Side-chain substitutions in a nanobody directed at an archaeal DUF3227 protein

The target is a DUF3227 domain-containing protein from a Candidatus Bathyarchaeota archaeon, possibly one domain of it: MNDNKNKQSFKLSEEELEKEFNNLLLEALDDSLSALGASIKEALYFHLEKLFSVKKETICNDPEKLSDGLAKIFGLGSKFIEKMIIDFVINRTGCKLSSDFQKQSFAESIQQIKRIFIMNRIAR

The starting binder is a nanobody of 116 residues: QVQLQESGGGLVQAGGSLRLSCVASGRTYNLDFAVWFRQAPGKERKFVAAILGGGTFYAESVKGRFTISRDNAKNTVHLQMNSLKPEDTAVYYCHSVDVPRLEQYWGKGTQVTVSS

A model of the two together, with the target as the first chain:
């Protein structure tokens, strides 16, 4: 069975899994914003990059900063963008959370899903 | 300069219906993202319903009774309010955001009063 461990070369390190999750979160953000149209979506990415001095690829690495940025841009409306992102991520990962998103912060919800995502894939 | 204008509020008996409308005036601005909030006397503004493109979202207290929709031809967002209850009494505000400009817009509100 030692050769089976070597043949599972697609097993990812914790660092690689964290990057995979952050890319999923970016995909969730991009999908959630597509209803606004391409030019509005690009304007949002421009503003978020400027706020955090980062590139689009890394903007989701800090869910608390992402939440703060969405709130600065959308005000109270940011909660619906956040729910769309969480719904997308839950659907893709199969993770189960409380459905009451108003009792958990966006960042708390994302970190909880991220931990479950990484633990499940490391255990394999 | 964009201004949001709500209309359609009024006095109605419990169980009745009202249809609120929100339009943007001033420079051209598409209401692709719109949120209805309401504020009862002495309370904070609370979320009621939102539309983002084709997706819709509702507060639990209004699900099944209220419907948000967008008339693309008229660039108007509506809130159809059915089975109204006295606890729905509030000033209803329309809210939107111009993302390229980083501008948030609020209407002045329209009063809805539901008598028992």
């Amino acid at each position: 069975m030692n050769d089976n461990k070597n043949k599972q070369s697609f097993k990812l390190s914790e660092e690689e899994l964290e990057k995979e999750f952050n890319n999923l979160l970016l995909e969730a953000l991009d999908d959630s914003l597509s209803a606004l149209g391409a030019s509005i979506k690009e304007a949002l990415y421009f503003h978020l990059e400027k706020l955090f001095s980062v590139k689009k690829e890394t903007i989701c690495n800090d869910p608390e900063k992402l939440s703060d940025g969405l709130a600065k841009i959308f005000g109270l409306g940011s909660k619906f963008i956040e729910k769309m992102i969480i719904d997308f991520v839950i659907n893709r990962t199969g993770c189960k959370l409380s459905s009451d998103f108003q009792k958990q912060s966006f960042a708390e919800s994302i970190q909880q899903i991220k931990r479950i995502f990484i633990m499940n894939r490391i255990a394999r | 300069q964009v201004q949001l204008q709500e209309s359609g509020g009024g006095l109605v008996q419990a169980g009745g219906s009202l249809r609120l409308s929100c339009v943007a005036s001033g420079r051209t601005y598409n209401l692709d993202f719109a949120v209805w909030f309401r504020q009862a006397p002495g309370k904070e503004r609370k979320f009621v319903a939102a539309i983002l493109g084709g997706g819709t979202f509702y507060a639990e207290s209004v699900k099944g009774r209220f419907t948000i929709s967008r008339d693309n031809a008229k660039n108007t967002v509506h809130l159809q309010m059915n089975s109204l209850k006295p606890e729905d009494t509030a000033v209803y505000y329309c809210h939107s955001v111009d993302v390229p400009r980083l501008e948030q817009y609020w209407g002045k509100g329209t009063q809805v009063t539901v008598s028992s």

The site is a largely helical surface on which the target's Leu36, Ile40, Ala43, Leu44, Ile73, Phe74, Leu76, Phe80 and Met84 form a nonpolar patch. The binder's CDR3 lies against the part near His47 and Phe74, CDR1 reaches Phe74 and Gly77, and CDR2 covers Leu36, Phe80 and Met84, with framework aromatics resting on Leu76 and Phe80. Residues are numbered sequentially along each chain, without an antibody numbering scheme, and every substitution is in the binder. All structures and effects on binding described here are computed, and none is measured.

Round 1 applies p.Val99Ile + p.Pro100Glu to the starting design, and the pair is predicted to be deleterious. In CDR3, Val99 nestles among the target's Ile40, Ala43, Leu44, Ile73 and Phe74, while Pro100 rests on Ala43. Both form backbone hydrogen bonds to the target's His47. The variant cannot be placed reliably on the target, and this round alone cannot say which substitution is responsible.

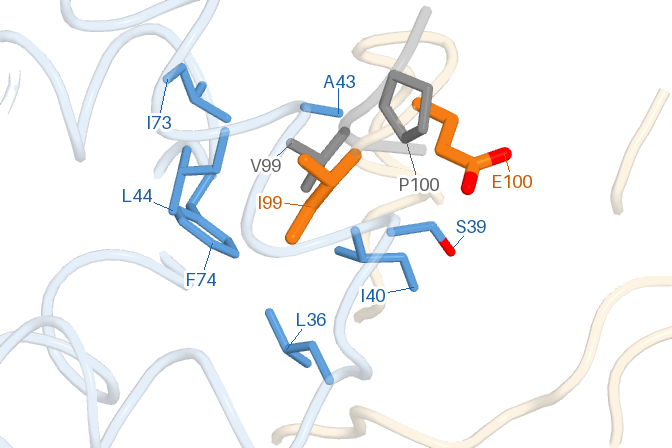
p.Val99Ile + p.Pro100Glu near the target's Ile40, Ala43 and Phe74, with old side chains gray, new ones orange and target residues blue. Dashes in these pictures mark polar contacts in a single prediction; the description keeps to bonds found in a majority of the models.

Round 2 takes p.Pro100Glu alone, which is also predicted to be deleterious. Again no dependable binding pose emerges. Proline restricts the backbone and offers a nonpolar ring to the target's Ala43, whereas glutamate is flexible and charged. Plausibly, the loop needs that restraint to present its backbone to His47.

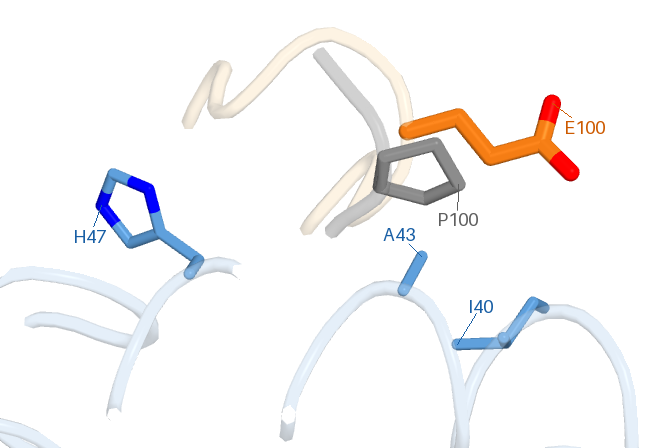
p.Pro100Glu with the target's Ile40, Ala43 and His47.

In round 3, p.Val99Met is predicted to be deleterious. Valine's close fit between the target's Ile40 and Phe74 gives way to an uncertain pose. Methionine is hydrophobic too, but longer and unbranched, which suggests that this pocket selects for shape as well as nonpolar character.

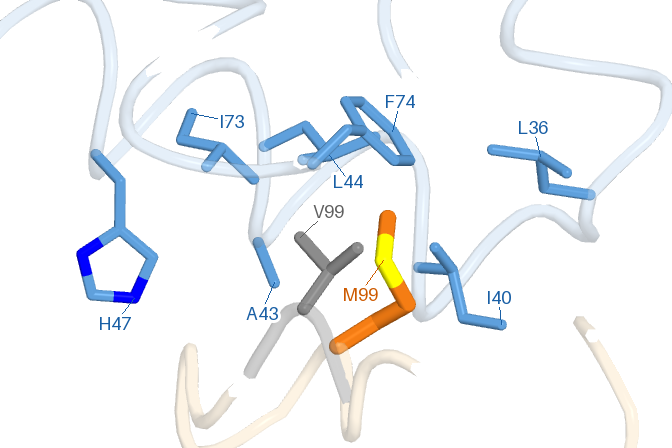
p.Val99Met among the target's Ile40, Ala43, Leu44, Ile73 and Phe74.

Round 4 tests p.Val35Thr, with a deleterious predicted effect. This CDR1 valine has no persistent contact with the target, yet the variant's placement becomes unreliable. The contacts do not explain the result, although a hydroxyl may be poorly accommodated among the binder's own nonpolar side chains.

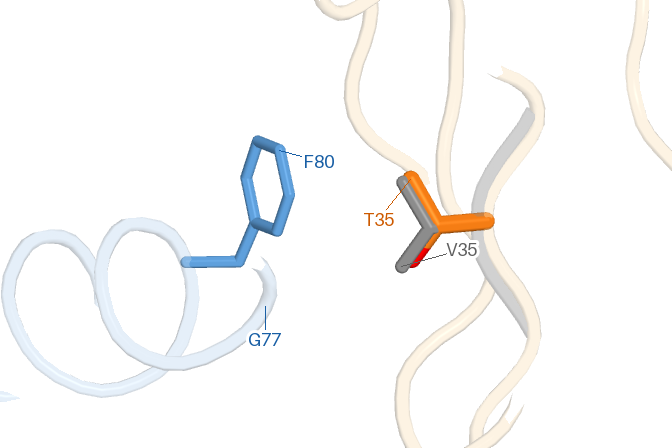
p.Val35Thr laid onto the earlier design's pose, beside the target's Gly77 and Phe80.

The substitution in round 5, p.Leu102Asn, is predicted to be deleterious. Leu102 in CDR3 lies against the target's His47 and Ile73, and with asparagine the complex has no well-defined arrangement. A polar amide is probably a poor replacement for the hydrocarbon covering these residues. The starting design remains the best design so far.

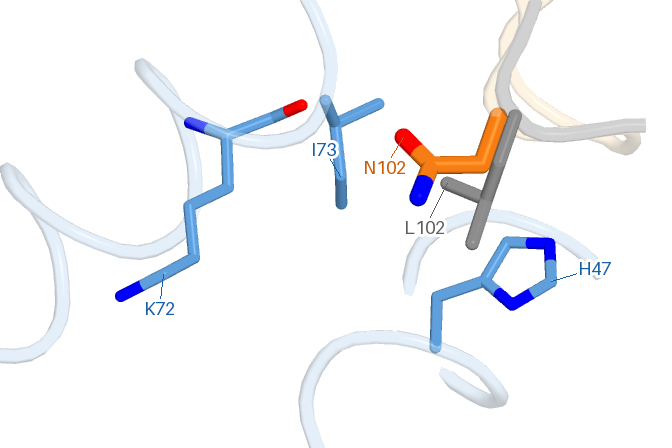
p.Leu102Asn laid onto the earlier design's pose, near the target's His47, Lys72 and Ile73.

Round 6 introduces p.Gly55Arg, which is predicted to be strongly beneficial. Gly55 in CDR2 has no side chain and makes no lasting contact, whereas arginine reaches the target's Met84. Its long aliphatic stem can lie against methionine while its charged tip stays exposed, likely extending the interface at its edge. The variant becomes the best design so far, and Arg55 is carried forward.

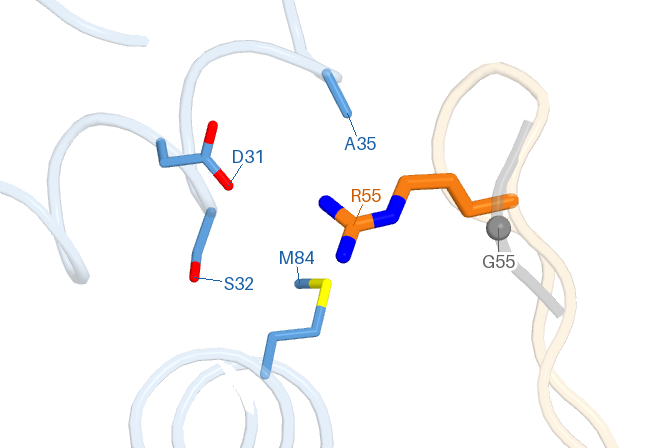
p.Gly55Arg with the target's Asp31, Ser32, Ala35 and Met84.

For p.Val35Ile, in round 7, the prediction is neutral. In the design carrying Arg55, Val35 now touches the target's Phe80. Isoleucine keeps that contact and adds Gly77, but the binder's Leu52 loses its contact with Met84. The gain and the loss may offset each other, and valine stays.

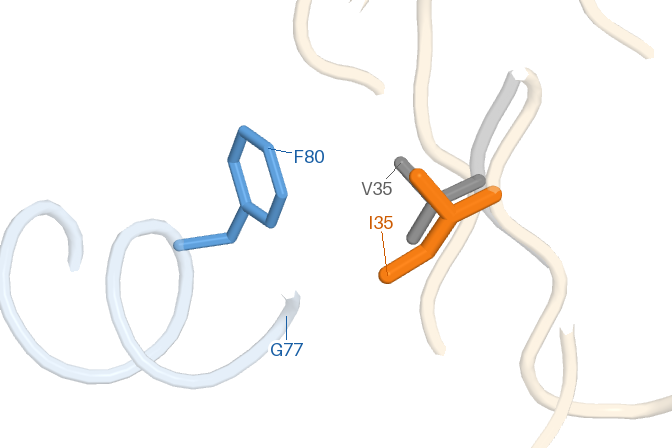
p.Val35Ile beside the target's Gly77 and Phe80.

Round 8 combines p.Phe33Gln + p.Pro100Lys and is predicted to be deleterious. Phe33 in CDR1 covers the target's Phe74 and Gly77, whereas glutamine touches Leu36 instead. Lys100 forms a hydrogen bond to the target's Ser39 but gives up proline's contact with Ala43 and backbone bond to His47. The new contacts apparently fail to repay those lost, though the cost cannot be divided between the substitutions.

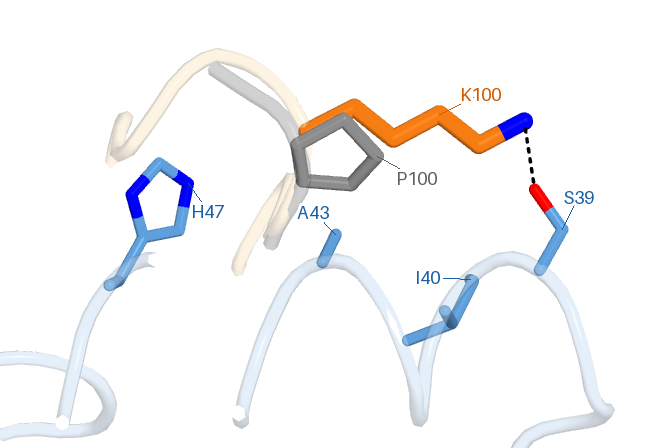
p.Pro100Lys with the target's Ser39, Ile40, Ala43 and His47.

In round 9, p.Phe57Val is predicted to be neutral. This CDR2 phenylalanine lies on the target's Phe80 and Met84, and valine keeps Phe80 while exchanging Met84 for Lys83. Since a much smaller side chain does about as well, the aromatic ring seems dispensable. The substitution is not retained.

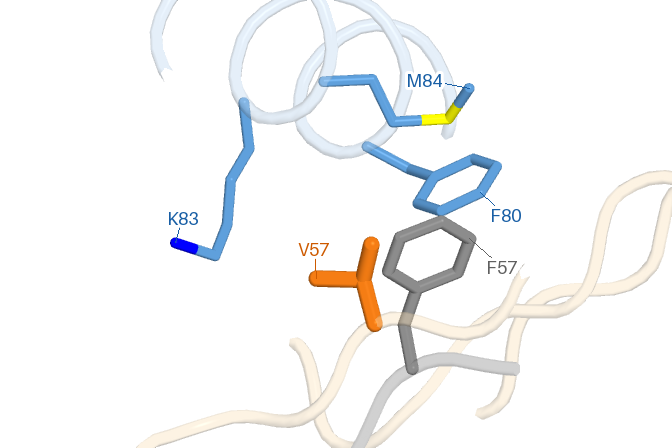
p.Phe57Val near the target's Phe80, Lys83 and Met84.

Round 10 makes p.His95Arg, and the predicted effect is strongly deleterious. His95 in CDR3 forms a hydrogen bond to the backbone of the target's Phe74. Arginine loses it and only grazes Phe74, Gly75 and Leu76, while the binder's framework Trp106 loses contact with Leu76. The long, charged side chain probably cannot reproduce histidine's geometry and disturbs the neighboring packing.

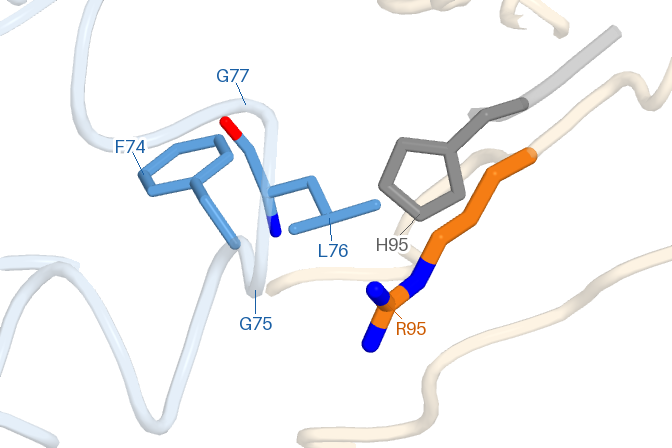
p.His95Arg beside the target's Phe74, Gly75, Leu76 and Gly77.

The pair in round 11, p.Leu52Tyr + p.Leu102Phe, is predicted to be neutral. In CDR2, Tyr52 keeps leucine's contacts with the target's Ala35, Leu36 and Met84, adds Ser32 and Ile81, and forms a hydrogen bond to the Ser32 backbone. Phe102 keeps His47 and Ile73 and reaches the target's Leu51. However, the binder's Pro100 loses its backbone bond to His47, which may cancel the gains. Neither substitution is kept.

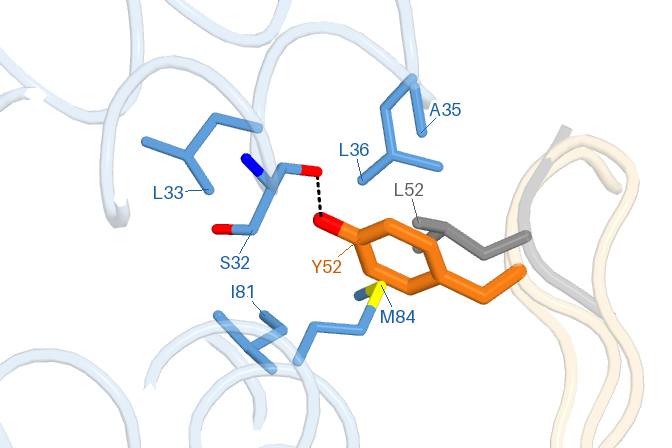
p.Leu52Tyr with the target's Ser32, Ala35, Leu36, Ile81 and Met84.

Round 12 joins p.His95Arg + p.Pro100Thr, a combination predicted to be strongly deleterious. Arg95 again lacks the bond to the target's Phe74 backbone and merely skims Phe74 through Gly77. Thr100 only brushes Ala43 and His47, where proline packed and formed a hydrogen bond. Because Arg95 alone already carries a large predicted penalty, threonine's share is unknown.

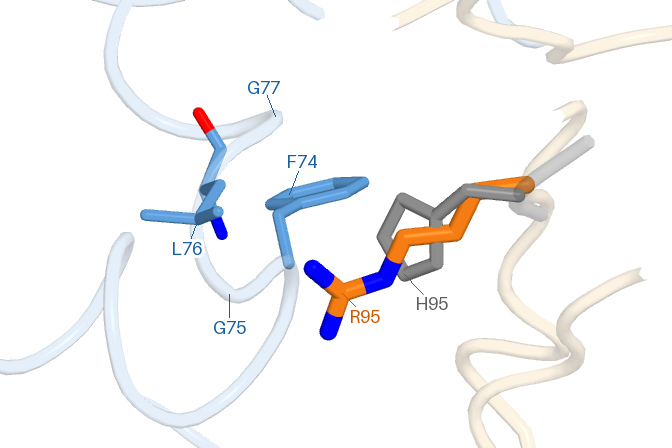
p.His95Arg against the target's Phe74 through Gly77.

Round 13 isolates p.Leu52Tyr, and its predicted effect is neutral. Tyrosine again bonds to the target's Ser32 backbone and extends leucine's footprint, this time to Ser32, Phe80 and Ile81. The contacts do not reveal why this brings no advantage, but they show that touching more of the target need not improve a design. Leu52 stays.

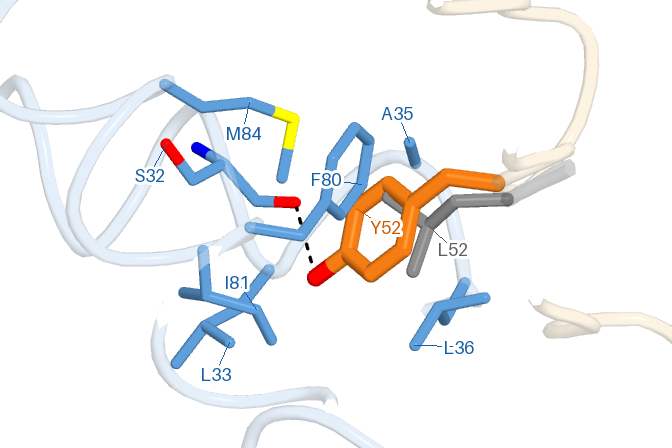
p.Leu52Tyr among the target's Ser32, Ala35, Leu36, Phe80, Ile81 and Met84.

In round 14, p.Leu102Ile is predicted to be deleterious. Both isomers touch the target's His47 and Ile73, so the contacts leave the difference unexplained. Isoleucine branches next to the backbone, which may suit this loop less well than the more distant branching of leucine or phenylalanine.

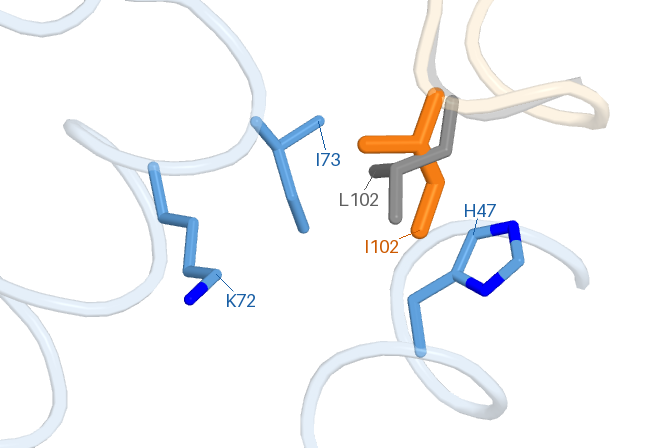
p.Leu102Ile with the target's His47, Lys72 and Ile73.

Round 15 pairs p.Arg55Lys + p.Val97Ile, with a strongly deleterious predicted outcome. Beforehand, Arg55 rests on the target's Met84 and the CDR3 residue Val97 on Phe74. Afterward, no trustworthy pose is found. Lysine keeps the charge but lacks arginine's flat guanidinium group, and isoleucine adds bulk beside Phe74. Either could be responsible, conservative as both appear.

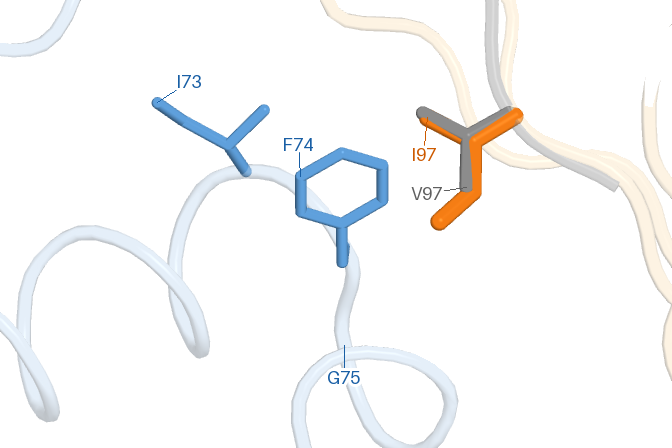
p.Val97Ile near the target's Ile73, Phe74 and Gly75.

The prediction for p.His95Val, in round 16, is deleterious. Valine cannot make histidine's side-chain hydrogen bond to the target's Phe74 backbone, and it holds no stable contact with the target. As both a longer and a smaller replacement lose this bond and fare worse, a precisely placed polar group appears to matter here.

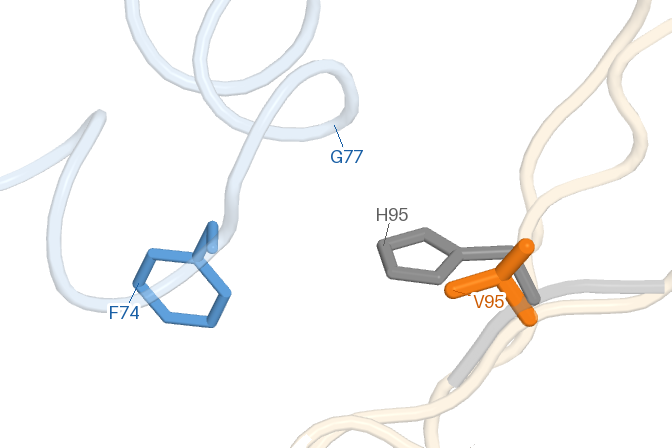
p.His95Val beside the target's Phe74 and Gly77.

Round 17 brings together p.Leu52Gly + p.Val99Ile and is predicted to be deleterious. Glycine gives up leucine's packing on the target's Ala35, Leu36 and Met84, leaving only glancing contact with Ala35, Leu36 and Phe80. Ile99 preserves all of valine's partners, including the backbone bond to His47. The visible loss is at position 52, where glycine may also loosen the loop, but a cost from Ile99 cannot be excluded.

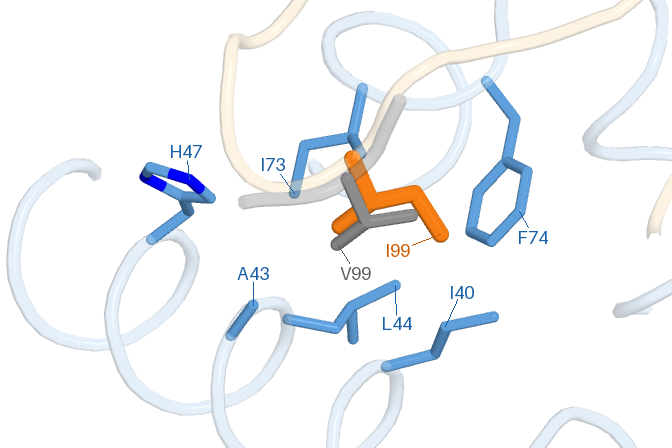
p.Val99Ile among the target's Ile40, Ala43, Leu44, His47, Ile73 and Phe74.

In round 18, p.Asp32Ile + p.Leu52Ala is predicted to be beneficial. Asp32 in CDR1 has no regular partner on the target, whereas isoleucine lightly touches Ala35, Leu36 and Ile40. Ala52 keeps only Met84 from leucine's contacts, and the binder's Phe33 gains contact with Leu36. Removing a charge near this nonpolar surface and making room beside it may let CDR1 settle closer, although neither substitution is tested alone. Both join Arg55 in the new best design so far.

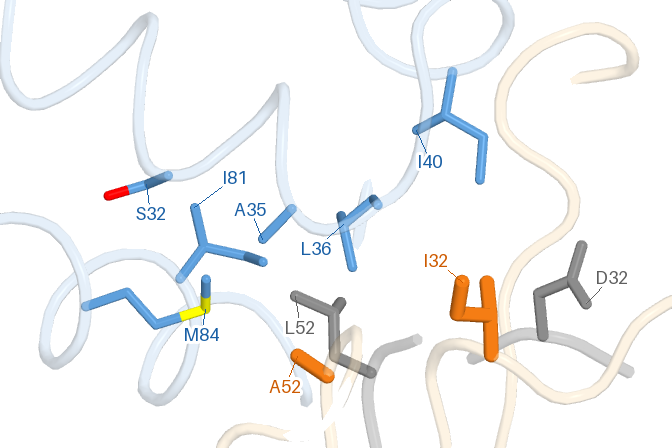
p.Asp32Ile + p.Leu52Ala near the target's Ala35, Leu36, Ile40 and Met84.

Round 19 adds p.Phe57Asp, which is predicted to be strongly beneficial and is retained. Phenylalanine here touches the target's Phe80, Lys83 and Met84, and aspartate keeps Phe80 and Lys83. Elsewhere, the binder's Ile32 now packs against Leu36, Arg55 reaches the target's Asp31, and Gln104 forms a hydrogen bond to the target's Lys72 backbone, while the framework Phe47 leaves Phe80. These scattered changes suggest that the binder reseats itself. Since the earlier valine replacement is predicted to be neutral, smaller size may not be enough. A negative charge near Lys83 could help, although no salt bridge to it is seen.

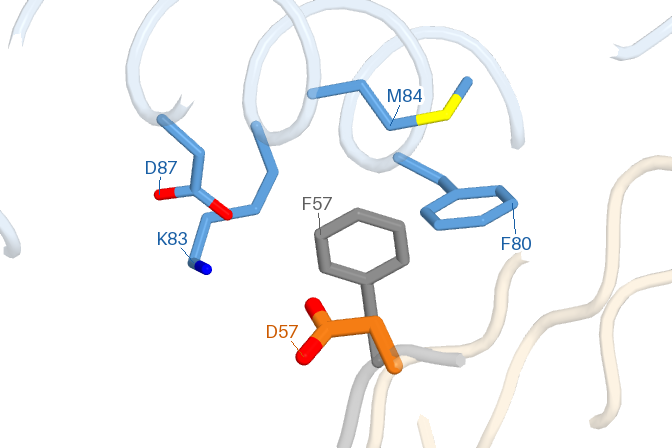
p.Phe57Asp with the target's Phe80, Lys83, Met84 and Asp87.

The best design overall carries p.Asp32Ile + p.Leu52Ala + p.Gly55Arg + p.Phe57Asp. It is predicted to bind far better than the starting design, through a confidently modelled interface, and its sequence is: QVQLQESGGGLVQAGGSLRLSCVASGRTYNLIFAVWFRQAPGKERKFVAAIAGGRTDYAESVKGRFTISRDNAKNTVHLQMNSLKPEDTAVYYCHSVDVPRLEQYWGKGTQVTVSS

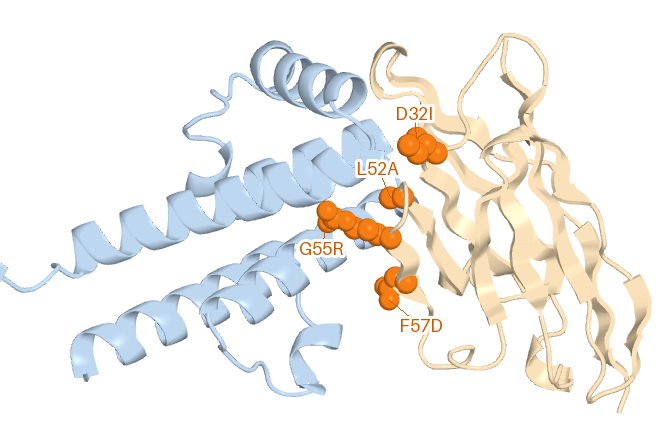
The final complex, with the target pale blue, the binder pale orange and the side chains that differ from the start as orange spheres.

The predictions favor a binder that preserves its CDR3 fit against this target. Compact Val99 fills the pocket formed by the target's Ile40, Ala43, Leu44, Ile73 and Phe74, and together with the rigid Pro100 it presents backbone to His47. His95 bonds to the Phe74 backbone, Val97 rests on Phe74, and Leu102 covers His47 and Ile73. The target's nonpolar center is met by Ile32 on Leu36, by the aromatic Phe33 across Leu36, Phe74, Gly77, Phe80 and Ile81, and by Phe37 and Trp106 on Leu76.

In CDR2, the predictions favor small side chains over the target's Phe80 and charged ones at the rim. Ala50 and Ala52 both lie on Phe80, with the latter supported only in company with Ile32. Asp57 sits against Phe80 and Lys83, while Arg55 lies along Ala35 and Met84 and forms a salt bridge and a hydrogen bond to the backbone with the target's Asp31. The models argue against replacing His95, against methionine at binder position 99 or glutamate at 100, against threonine at 35, and against asparagine or isoleucine at 102. Extra bulk at 35 or 52 brings no predicted gain, even where it enlarges the contact surface.